The target was a four helix bundle protein from Bacteroidota.

Target sequence: MNTERLPKEQFAELFRQRTKRLALDVIKFSKQLPKTEEAVIMKRQLLRSATSVAANYRAACRARSSAEFYAKLSIVVEEADESLFWLELLEESGTTSAVSVQALKQEFTEVLSTMAKARKSMSN

Starting nanobody binder, numbered sequentially rather than by an antibody scheme: QLQLVESGGGLVQAGGSLRLSCTASGSTTFMGWFRQGPGKEREFVAYIRISTGTTYYADSVKGRFTISRDNAKNTLYLQMNSLKSEDTAVYYCAASRSPNGDYFVWGKGTRVTVSS

Predicted starting complex, target first:
Amino acid sequence: MNTERLPKEQFAELFRQRTKRLALDVIKFSKQLPKTEEAVIMKRQLLRSATSVAANYRAACRARSSAEFYAKLSIVVEEADESLFWLELLEESGTTSAVSVQALKQEFTEVLSTMAKARKSMSN
Amino acid sequence: QLQLVESGGGLVQAGGSLRLSCTASGSTTFMGWFRQGPGKEREFVAYIRISTGTTYYADSVKGRFTISRDNAKNTLYLQMNSLKSEDTAVYYCAASRSPNGDYFVWGKGTRVTVSS
């Protein structure tokens, strides 16, 4: 019994569910945010970028060419990084606590690194 | 080397329940379940991120299956409720030490048969 890389189709299904769950967790988190003007603005931005991660990864799985796949993964990387930025801003502005965002930041970091690695393996 | 031992498979009537167990010999970052039905490719069922307890499910099992883990026993569970004939498969425990969740070690599998 050996360690093996998941076949492309199996990994894609795992990752579609992982990014969807992450989007749902951000939605749940966002309901806890205060209603100050700055919190509302950051919440909107975070919701947009976090849900875009899941949506664009799903779209990437339907890409018709490696060029299209690369482009879609680049969007996923950008949106994951932007989501990290909004979470950092929510924490550092004192709008929410470090504990409240810790699990989300960890998950976006891993999504970012995983997708950056996948994109890098495509570019030679 | 990481080893996985599954148990809990068997014959069950449609609508019934069954609980699968999987014990890992060492530390993991993710653990989960895959299944392979007759004449089908192996498919994802559920997995859990060990450090946070976050769970992920295939659409076909959401609301019916629950993945959980006993950290003290290093044991993964799959509670399967409202079983259907299409759930008939060999269920494989799988575990990863990769933070990317892209490399897995596989168990030998345990057979689940759902009779109508």
């Amino acid at each position: 019994m050996n360690t093996e890389r998941l076949p492309k189709e199996q990994f894609a299904e795992l990752f579609r569910q992982r990014t969807k769950r992450l989007a749902l967790d951000v939605i749940k988190f966002s309901k806890q945010l205060p209603k100050t003007e700055e919190a509302v603005i950051m919440k909107r931005q975070l919701l947009r970028s976090a849900t875009s991660v899941a949506a664009n990864y799903r779209a990437a799985c339907r890409a018709r060419s490696s060029a299209e796949f690369y482009a879609k993964l680049s969007i996923v990387v950008e949106e994951a990084d932007e989501s990290l930025f909004w979470l950092e801003l929510l924490e550092e502005s004192g709008t929410t606590s470090a504990v409240s965002v810790q699990a989300l930041k960890q998950e976006f970091t891993e999504v970012l690194s995983t997708m950056a690695k996948a994109r890098k393996s495509m570019s030679n | 080397q990481l080893q996985l031992v599954e148990s809990g498979g068997g014959l069950v009537q449609a609508g019934g329940s069954l609980r699968l167990s999987c014990t890992a010999s060492g530390s993991t970052t993710f653990m989960g379940w895959f299944r392979q039905g007759p004449g089908k490719e192996r498919e994802f069922v559920a997995y859990i991120r060990i450090s946070t307890g976050t769970t992920y499910y295939a659409d076909s099992v959401k609301g019916r299956f629950t993945i959980s883990r006993d950290n003290a026993k290093n044991t993964l569970y799959l509670q399967m409720n409202s079983l259907k004939s299409e759930d008939t498969a060999v269920y494989y425990c799988a575990a990863s030490r990769s933070p990317n969740g892209d490399y897995f070690v596989w168990g030998k599998g345990t057979r689940v048969t759902v009779s109508s």

Every structure and binding outcome described here came from computation, and none was measured in an experiment.

## Variant 1: R49Q/T55E

R49Q/T55E pushed predicted binding sharply downward from the starting design, the first incumbent. Binder R49 had formed salt bridges with target E107 and E110, despite the like charge of nearby R18, while binder T55 only grazed target R21. The variant could not be placed reliably on the target. Losing the bridges was a plausible cause, but neither swap was tested alone.

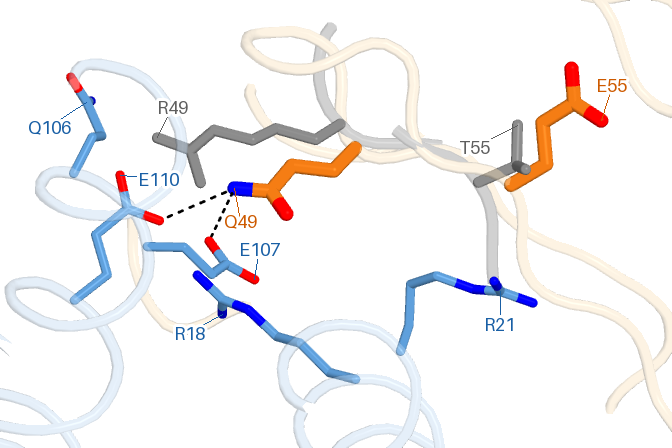
R49Q/T55E is shown with old side chains in gray, new ones in orange, and target R18, R21, Q106, E107 and E110 in blue. Throughout, dashed lines are the polar contacts of just the one model drawn; some don't hold up in repeat predictions, and the text doesn't count them.

## Variant 2: Y56F

The computed effect of Y56F on binding was strongly unfavorable. Binder Y56 had rested against target Q17, R18 and R21 and hydrogen bonded to E107. Phenylalanine kept the ring, yet no dependable binding mode emerged, suggesting that this polar patch needed the hydroxyl.

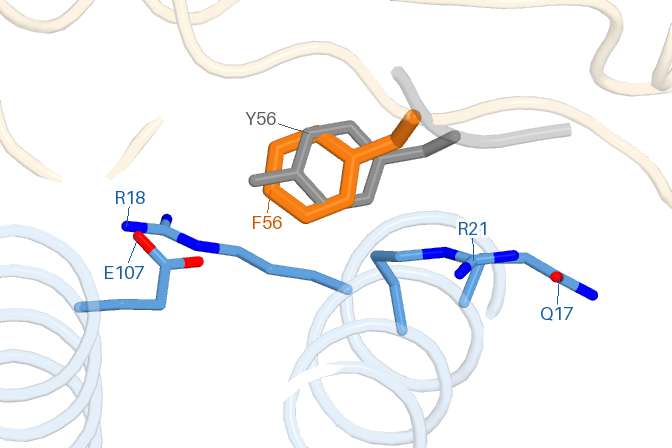
Y56F is shown with target Q17, R18, R21 and E107.

## Variant 3: Y56H/N100D

Once Y56H/N100D was made, predicted recognition of the target deteriorated severely. Histidine offered a smaller ring with less reach toward target E107, and aspartate put a charge where binder N100 had hydrogen bonded to target T114. The complex was too uncertain to reveal new contacts or divide the blame.

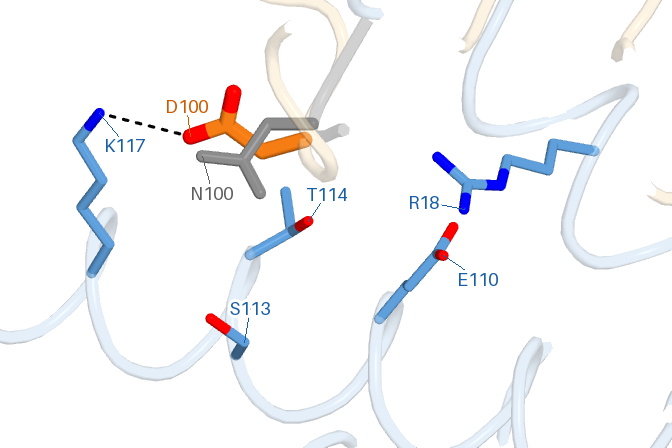
N100D is shown with target R18, E110, S113, T114 and K117.

## Variant 4: Y47N

Modelled binding strength for Y47N was far lower than for the incumbent. Binder Y47 had lain against target L14 and hydrogen bonded to its backbone. The much shorter asparagine probably could not both cover the leucine and reach the backbone, although no trustworthy arrangement emerged to confirm this.

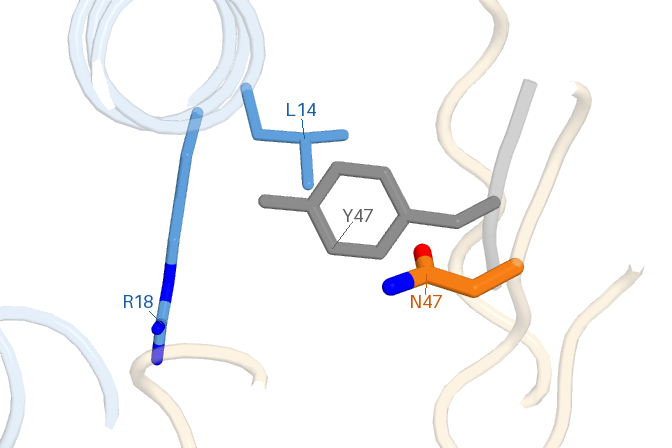
Y47N is shown with target L14 and R18.

## Variant 5: R49S/D102Y

With R49S/D102Y, predicted affinity fell steeply. Serine removed the charge that had paired with target E107 and E110. Binder D102 had formed salt bridges with target R5 and K117, touched F11 and shared a backbone hydrogen bond with L6. Either lost charge might explain why the binder found no clear position.

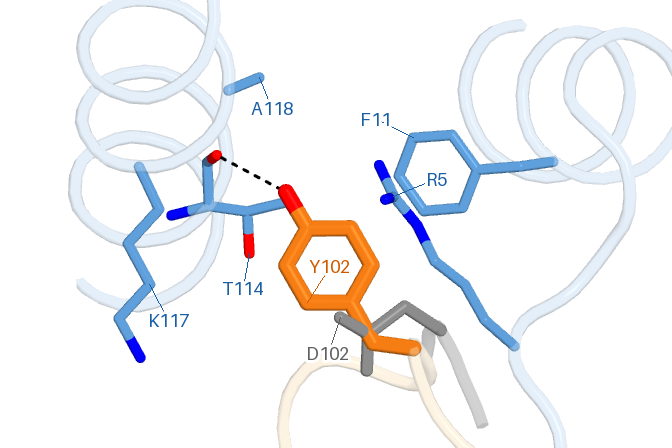
D102Y is shown with target R5, F11, T114, K117 and A118.

## Variant 6: Y56H/N100I

Y56H/N100I drove expected binding far downward. The binder again lost the tyrosine that reached target E107, and isoleucine had no polar side chain to bond with target T114. The binding mode was unresolved. The steep loss in every variant lacking binder Y56 pointed to that position, leaving the effect of N100I unknown.

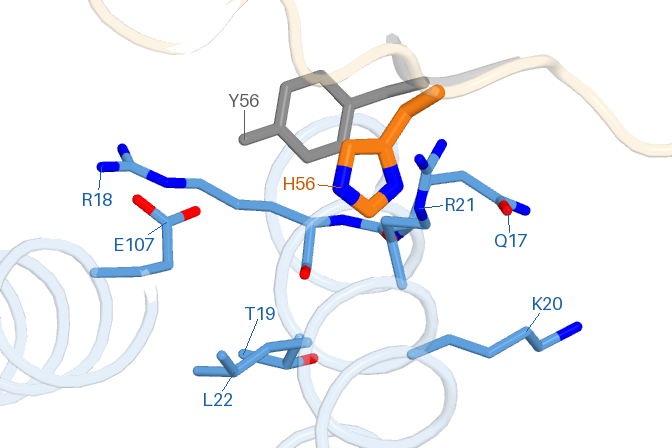
Y56H, laid onto the earlier design's pose, is shown with target Q17, R18, T19, K20, R21, L22 and E107.

## Variant 7: G101L

The predicted effect of G101L on binding was strongly favorable, and this variant became the incumbent. Binder G101 had brushed target L6, F11 and L14, and leucine made similarly light contact with F11, L14 and R18. Elsewhere, binder R42 gained a salt bridge with target E4. Binder F34 lost its contact with target Q10, and binder D102 lost its backbone bond to target L6 and its packing against F11.

Leucine may have suited the hydrophobic surface nearby, or replacing a flexible glycine may have steadied the loop. The contacts alone did not explain so large a gain.

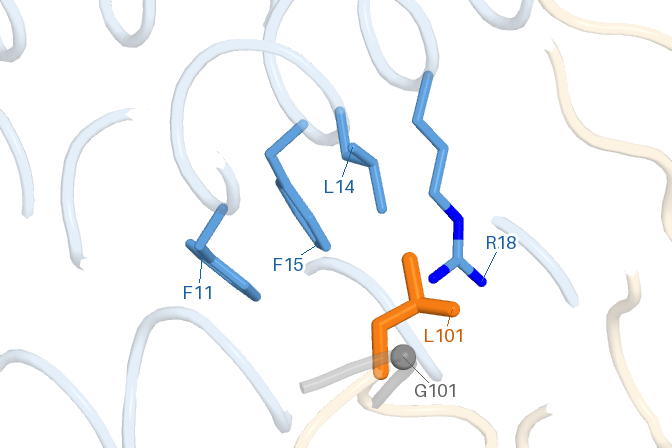
G101L is shown with target F11, L14, F15 and R18.

## Variant 8: F104Y

When F104Y was added to the new incumbent, modelled recognition deteriorated greatly. Binder F104 had contacted target L6 and L14 and shared a backbone hydrogen bond with E4. Tyrosine kept the bond and L6 but lost L14, while binder L101 settled against target R18. A hydroxyl was probably a poor match for the leucine surface.

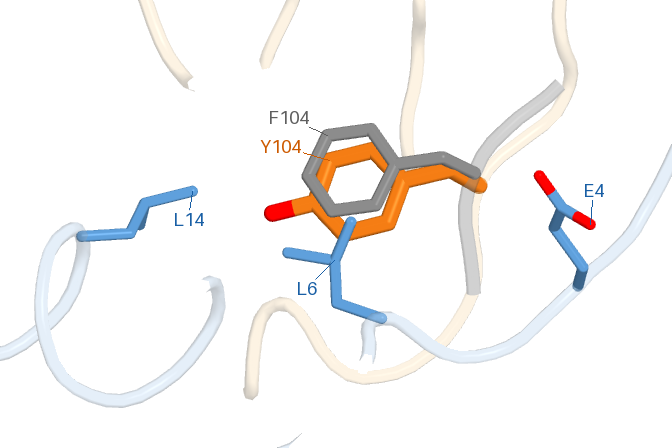
F104Y is shown with target E4, L6 and L14.

## Variant 9: F104L

Computed binding strength for F104L was lower than for the incumbent. Leucine also held target E4 and L6 while losing L14. Binder D102 regained its backbone bond to target L6, but binder F44 lost contact with target Q17, and binder N100 its bond to target T114. Hydrophobicity alone seemed insufficient: the side chain apparently had to span both target leucines.

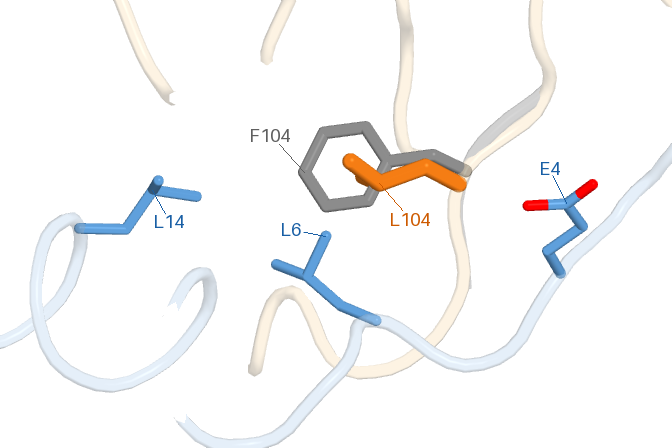
F104L is shown with target E4, L6 and L14.

## Variant 10: P99L

With P99L, predicted affinity fell. Like binder P99, leucine made a backbone hydrogen bond to target R18 and leaned against E110, so the contacts did not explain the decline. The bulkier side chain may have fitted this charged surface less comfortably.

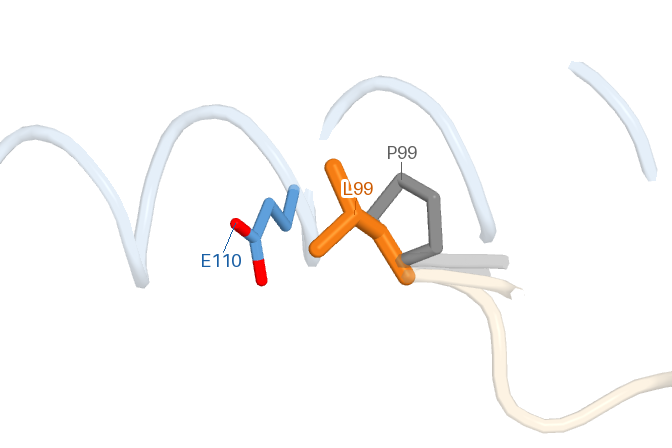
P99L is shown with target E110.

## Variant 11: Y47W/Y103N

Y47W/Y103N pushed modelled binding steeply downward. Binder W47 touched target L14 and R18 but lacked tyrosine's hydrogen bond to the L14 backbone. Binder Y103 had covered target T3, E4 and R5, whereas asparagine reached only T3. Binder L101 gained packing against target F11, but binder F104 lost target L14. Either swap could have caused the damage.

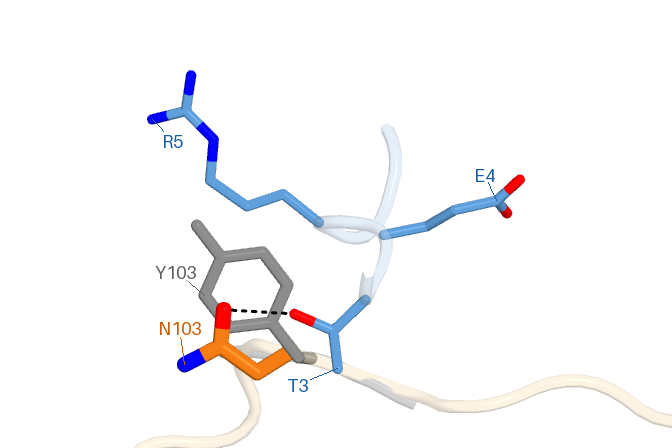
Y103N is shown with target T3, E4 and R5.

## Variant 12: S96A

The computed effect of S96A on binding was essentially null, and the swap was not kept. Neither serine nor alanine made lasting contact with the target. Binder D102 recovered its backbone bond to target L6 while binder W106 lost its hydrogen bond to target E4, changes that may have offset each other.

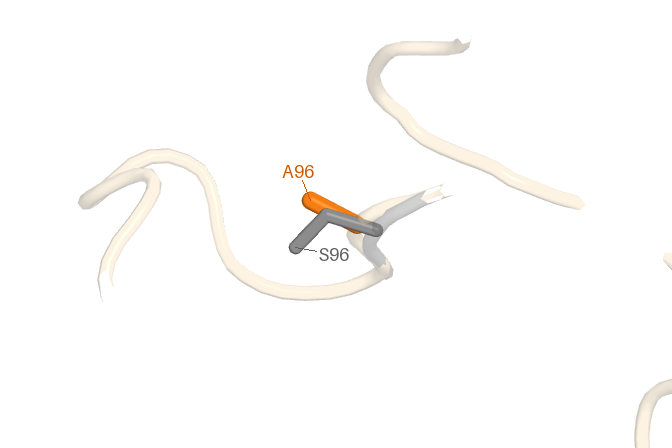
S96A is shown with no target residue close enough to be drawn.

## Variant 13: R49T

Once R49T was made, predicted recognition deteriorated drastically. Short, neutral threonine could not reproduce arginine's salt bridges to target E107 and E110, and no convincing complex formed. This lone swap isolated the importance of binder R49, suggesting that its attraction to the glutamates outweighed any repulsion from target R18.

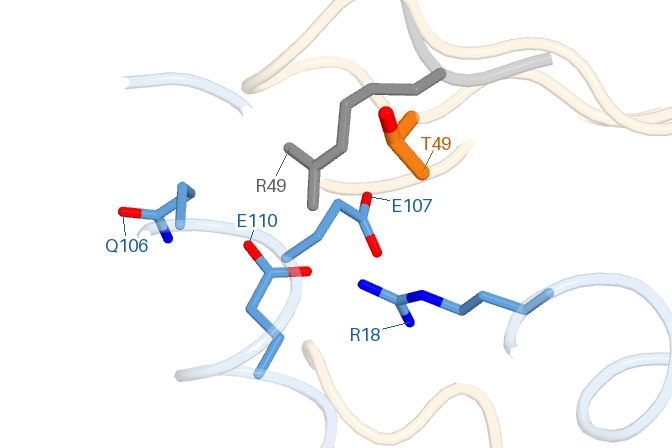
R49T is shown with target R18, Q106, E107 and E110.

## Variant 14: F30Y/P99G

Expected binding strength for F30Y/P99G was far below the incumbent's. Binder Y30 kept phenylalanine's packing against target R18 and added hydrogen bonds to R18 and E107. Binder G99 retained the backbone bond to target R18 but lost contact with E110. Glycine may have loosened the loop, or the hydroxyl may have been costly to bury. Either way, added hydrogen bonds did not guarantee a gain.

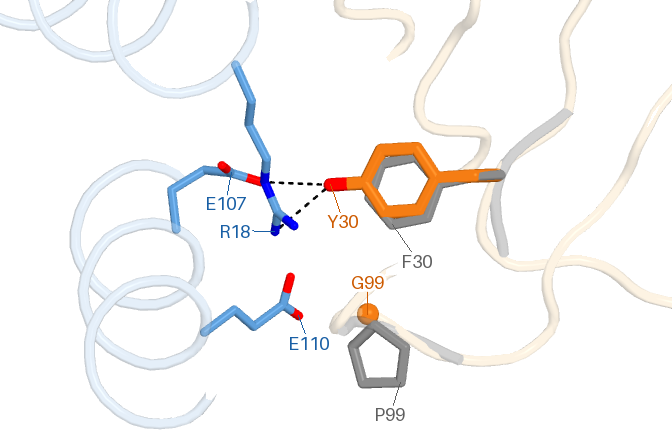
F30Y/P99G is shown with target R18, E107 and E110.

## Variant 15: T55S

With T55S, predicted affinity stayed about where it was, and the incumbent remained. Threonine and serine both merely skimmed target R21, so the lost methyl group apparently contributed little.

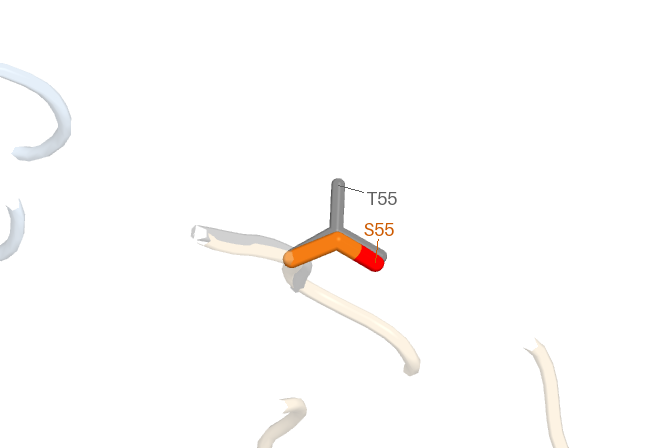
T55S is shown with no target residue near enough to be drawn.

## Variant 16: P99S/N100D

P99S/N100D moved computed binding almost nowhere and was not carried forward. Serine preserved proline's contacts with target R18 and E110. Binder D100 still touched target T114 but traded the hydrogen bond there for a salt bridge with K117. Binder L101 also gained packing against target F11, and binder D102 a backbone bond to target L6. At least in combination, both original residues appeared replaceable.

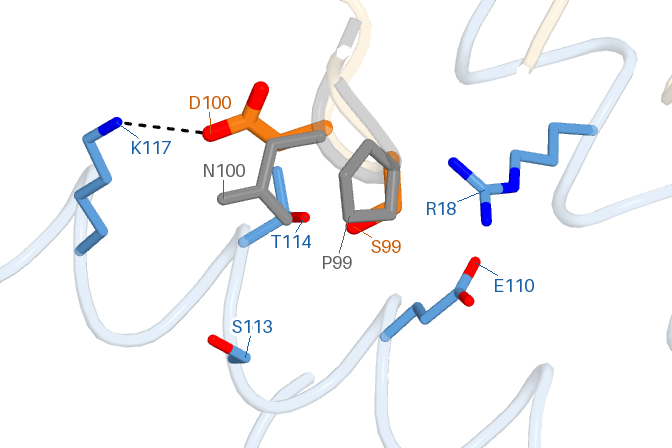
P99S/N100D is shown with target R18, E110, S113, T114 and K117.

## Variant 17: D102V/F104W

The predicted effect of D102V/F104W on binding was favorable, and both swaps joined G101L in the incumbent. Binder V102 gave up aspartate's salt bridge with target K117, instead nestling against R5 and F11 and making a backbone hydrogen bond with L6. Binder W104 kept the backbone bond to target E4 and spanned both L6 and L14.

Binder F34, L101 and V105 gained packing against target Q10, F11 and T3, respectively, while binder N100 and W106 lost their hydrogen bonds to target T114 and E4. Broader nonpolar contact seemed to outweigh the polar losses, though neither swap could be credited alone.

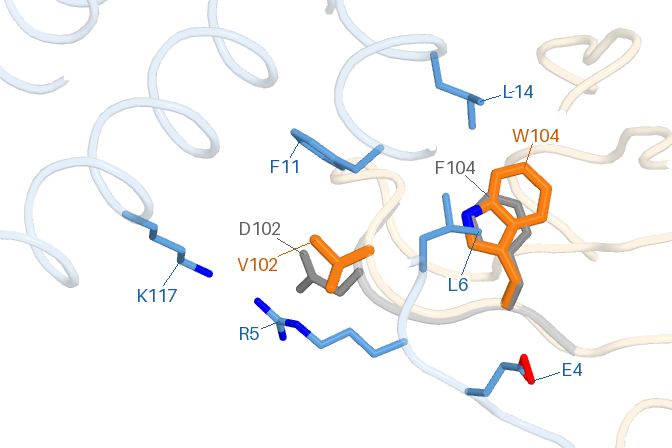
D102V/F104W is shown with target E4, R5, L6, F11, L14 and K117.

## Variant 18: N100F

After N100F, modelled recognition continued essentially unaltered, and the swap was not kept. Phenylalanine rested against target T114 just as asparagine had, and its larger ring found no additional partner.

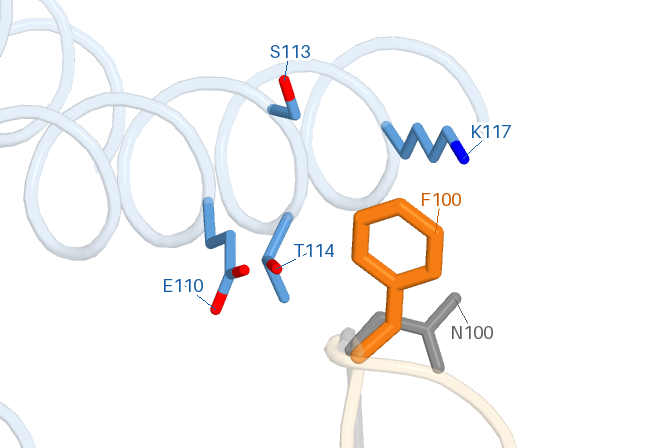
N100F is shown with target E110, S113, T114 and K117.

## The final design and what the target wanted

The best design was variant 17, which carried G101L/D102V/F104W. Its interface was modelled with confidence, and its predicted binding was far better than that of the starting design.

Final sequence: QLQLVESGGGLVQAGGSLRLSCTASGSTTFMGWFRQGPGKEREFVAYIRISTGTTYYADSVKGRFTISRDNAKNTLYLQMNSLKSEDTAVYYCAASRSPNLVYWVWGKGTRVTVSS

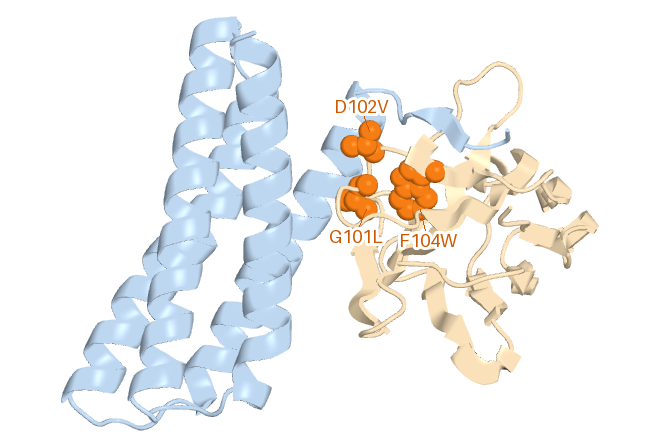
The whole final complex is shown with the target in pale blue, the binder in pale orange and the G101L/D102V/F104W side chains as orange spheres.

On the polar part of the site, the predictions favored keeping the binder's original anchors. These were a long, positive R49 facing target E107 and E110, and a tyrosine at position 56 against target Q17, R18 and R21. That tyrosine's hydroxyl appeared important in the starting design, although its bond to target E107 was absent from the final model. Binder position 47 also favored tyrosine, which could both cover target L14 and bond to its backbone.

Around target L6, F11 and L14, the predictions favored hydrophobic binder residues: leucine at 101, and valine at 102 together with tryptophan at 104. Position 104 did best with a large aromatic side chain that lacked a hydroxyl and reached both target leucines.

The predictions disfavored shortening and neutralizing binder R49, replacing Y47 or Y56, putting tyrosine or leucine at 104, and putting leucine at 99, as well as the pairs F30Y/P99G and Y47W/Y103N. They tolerated T55S, S96A, N100F and P99S/N100D, but offered no gain from them.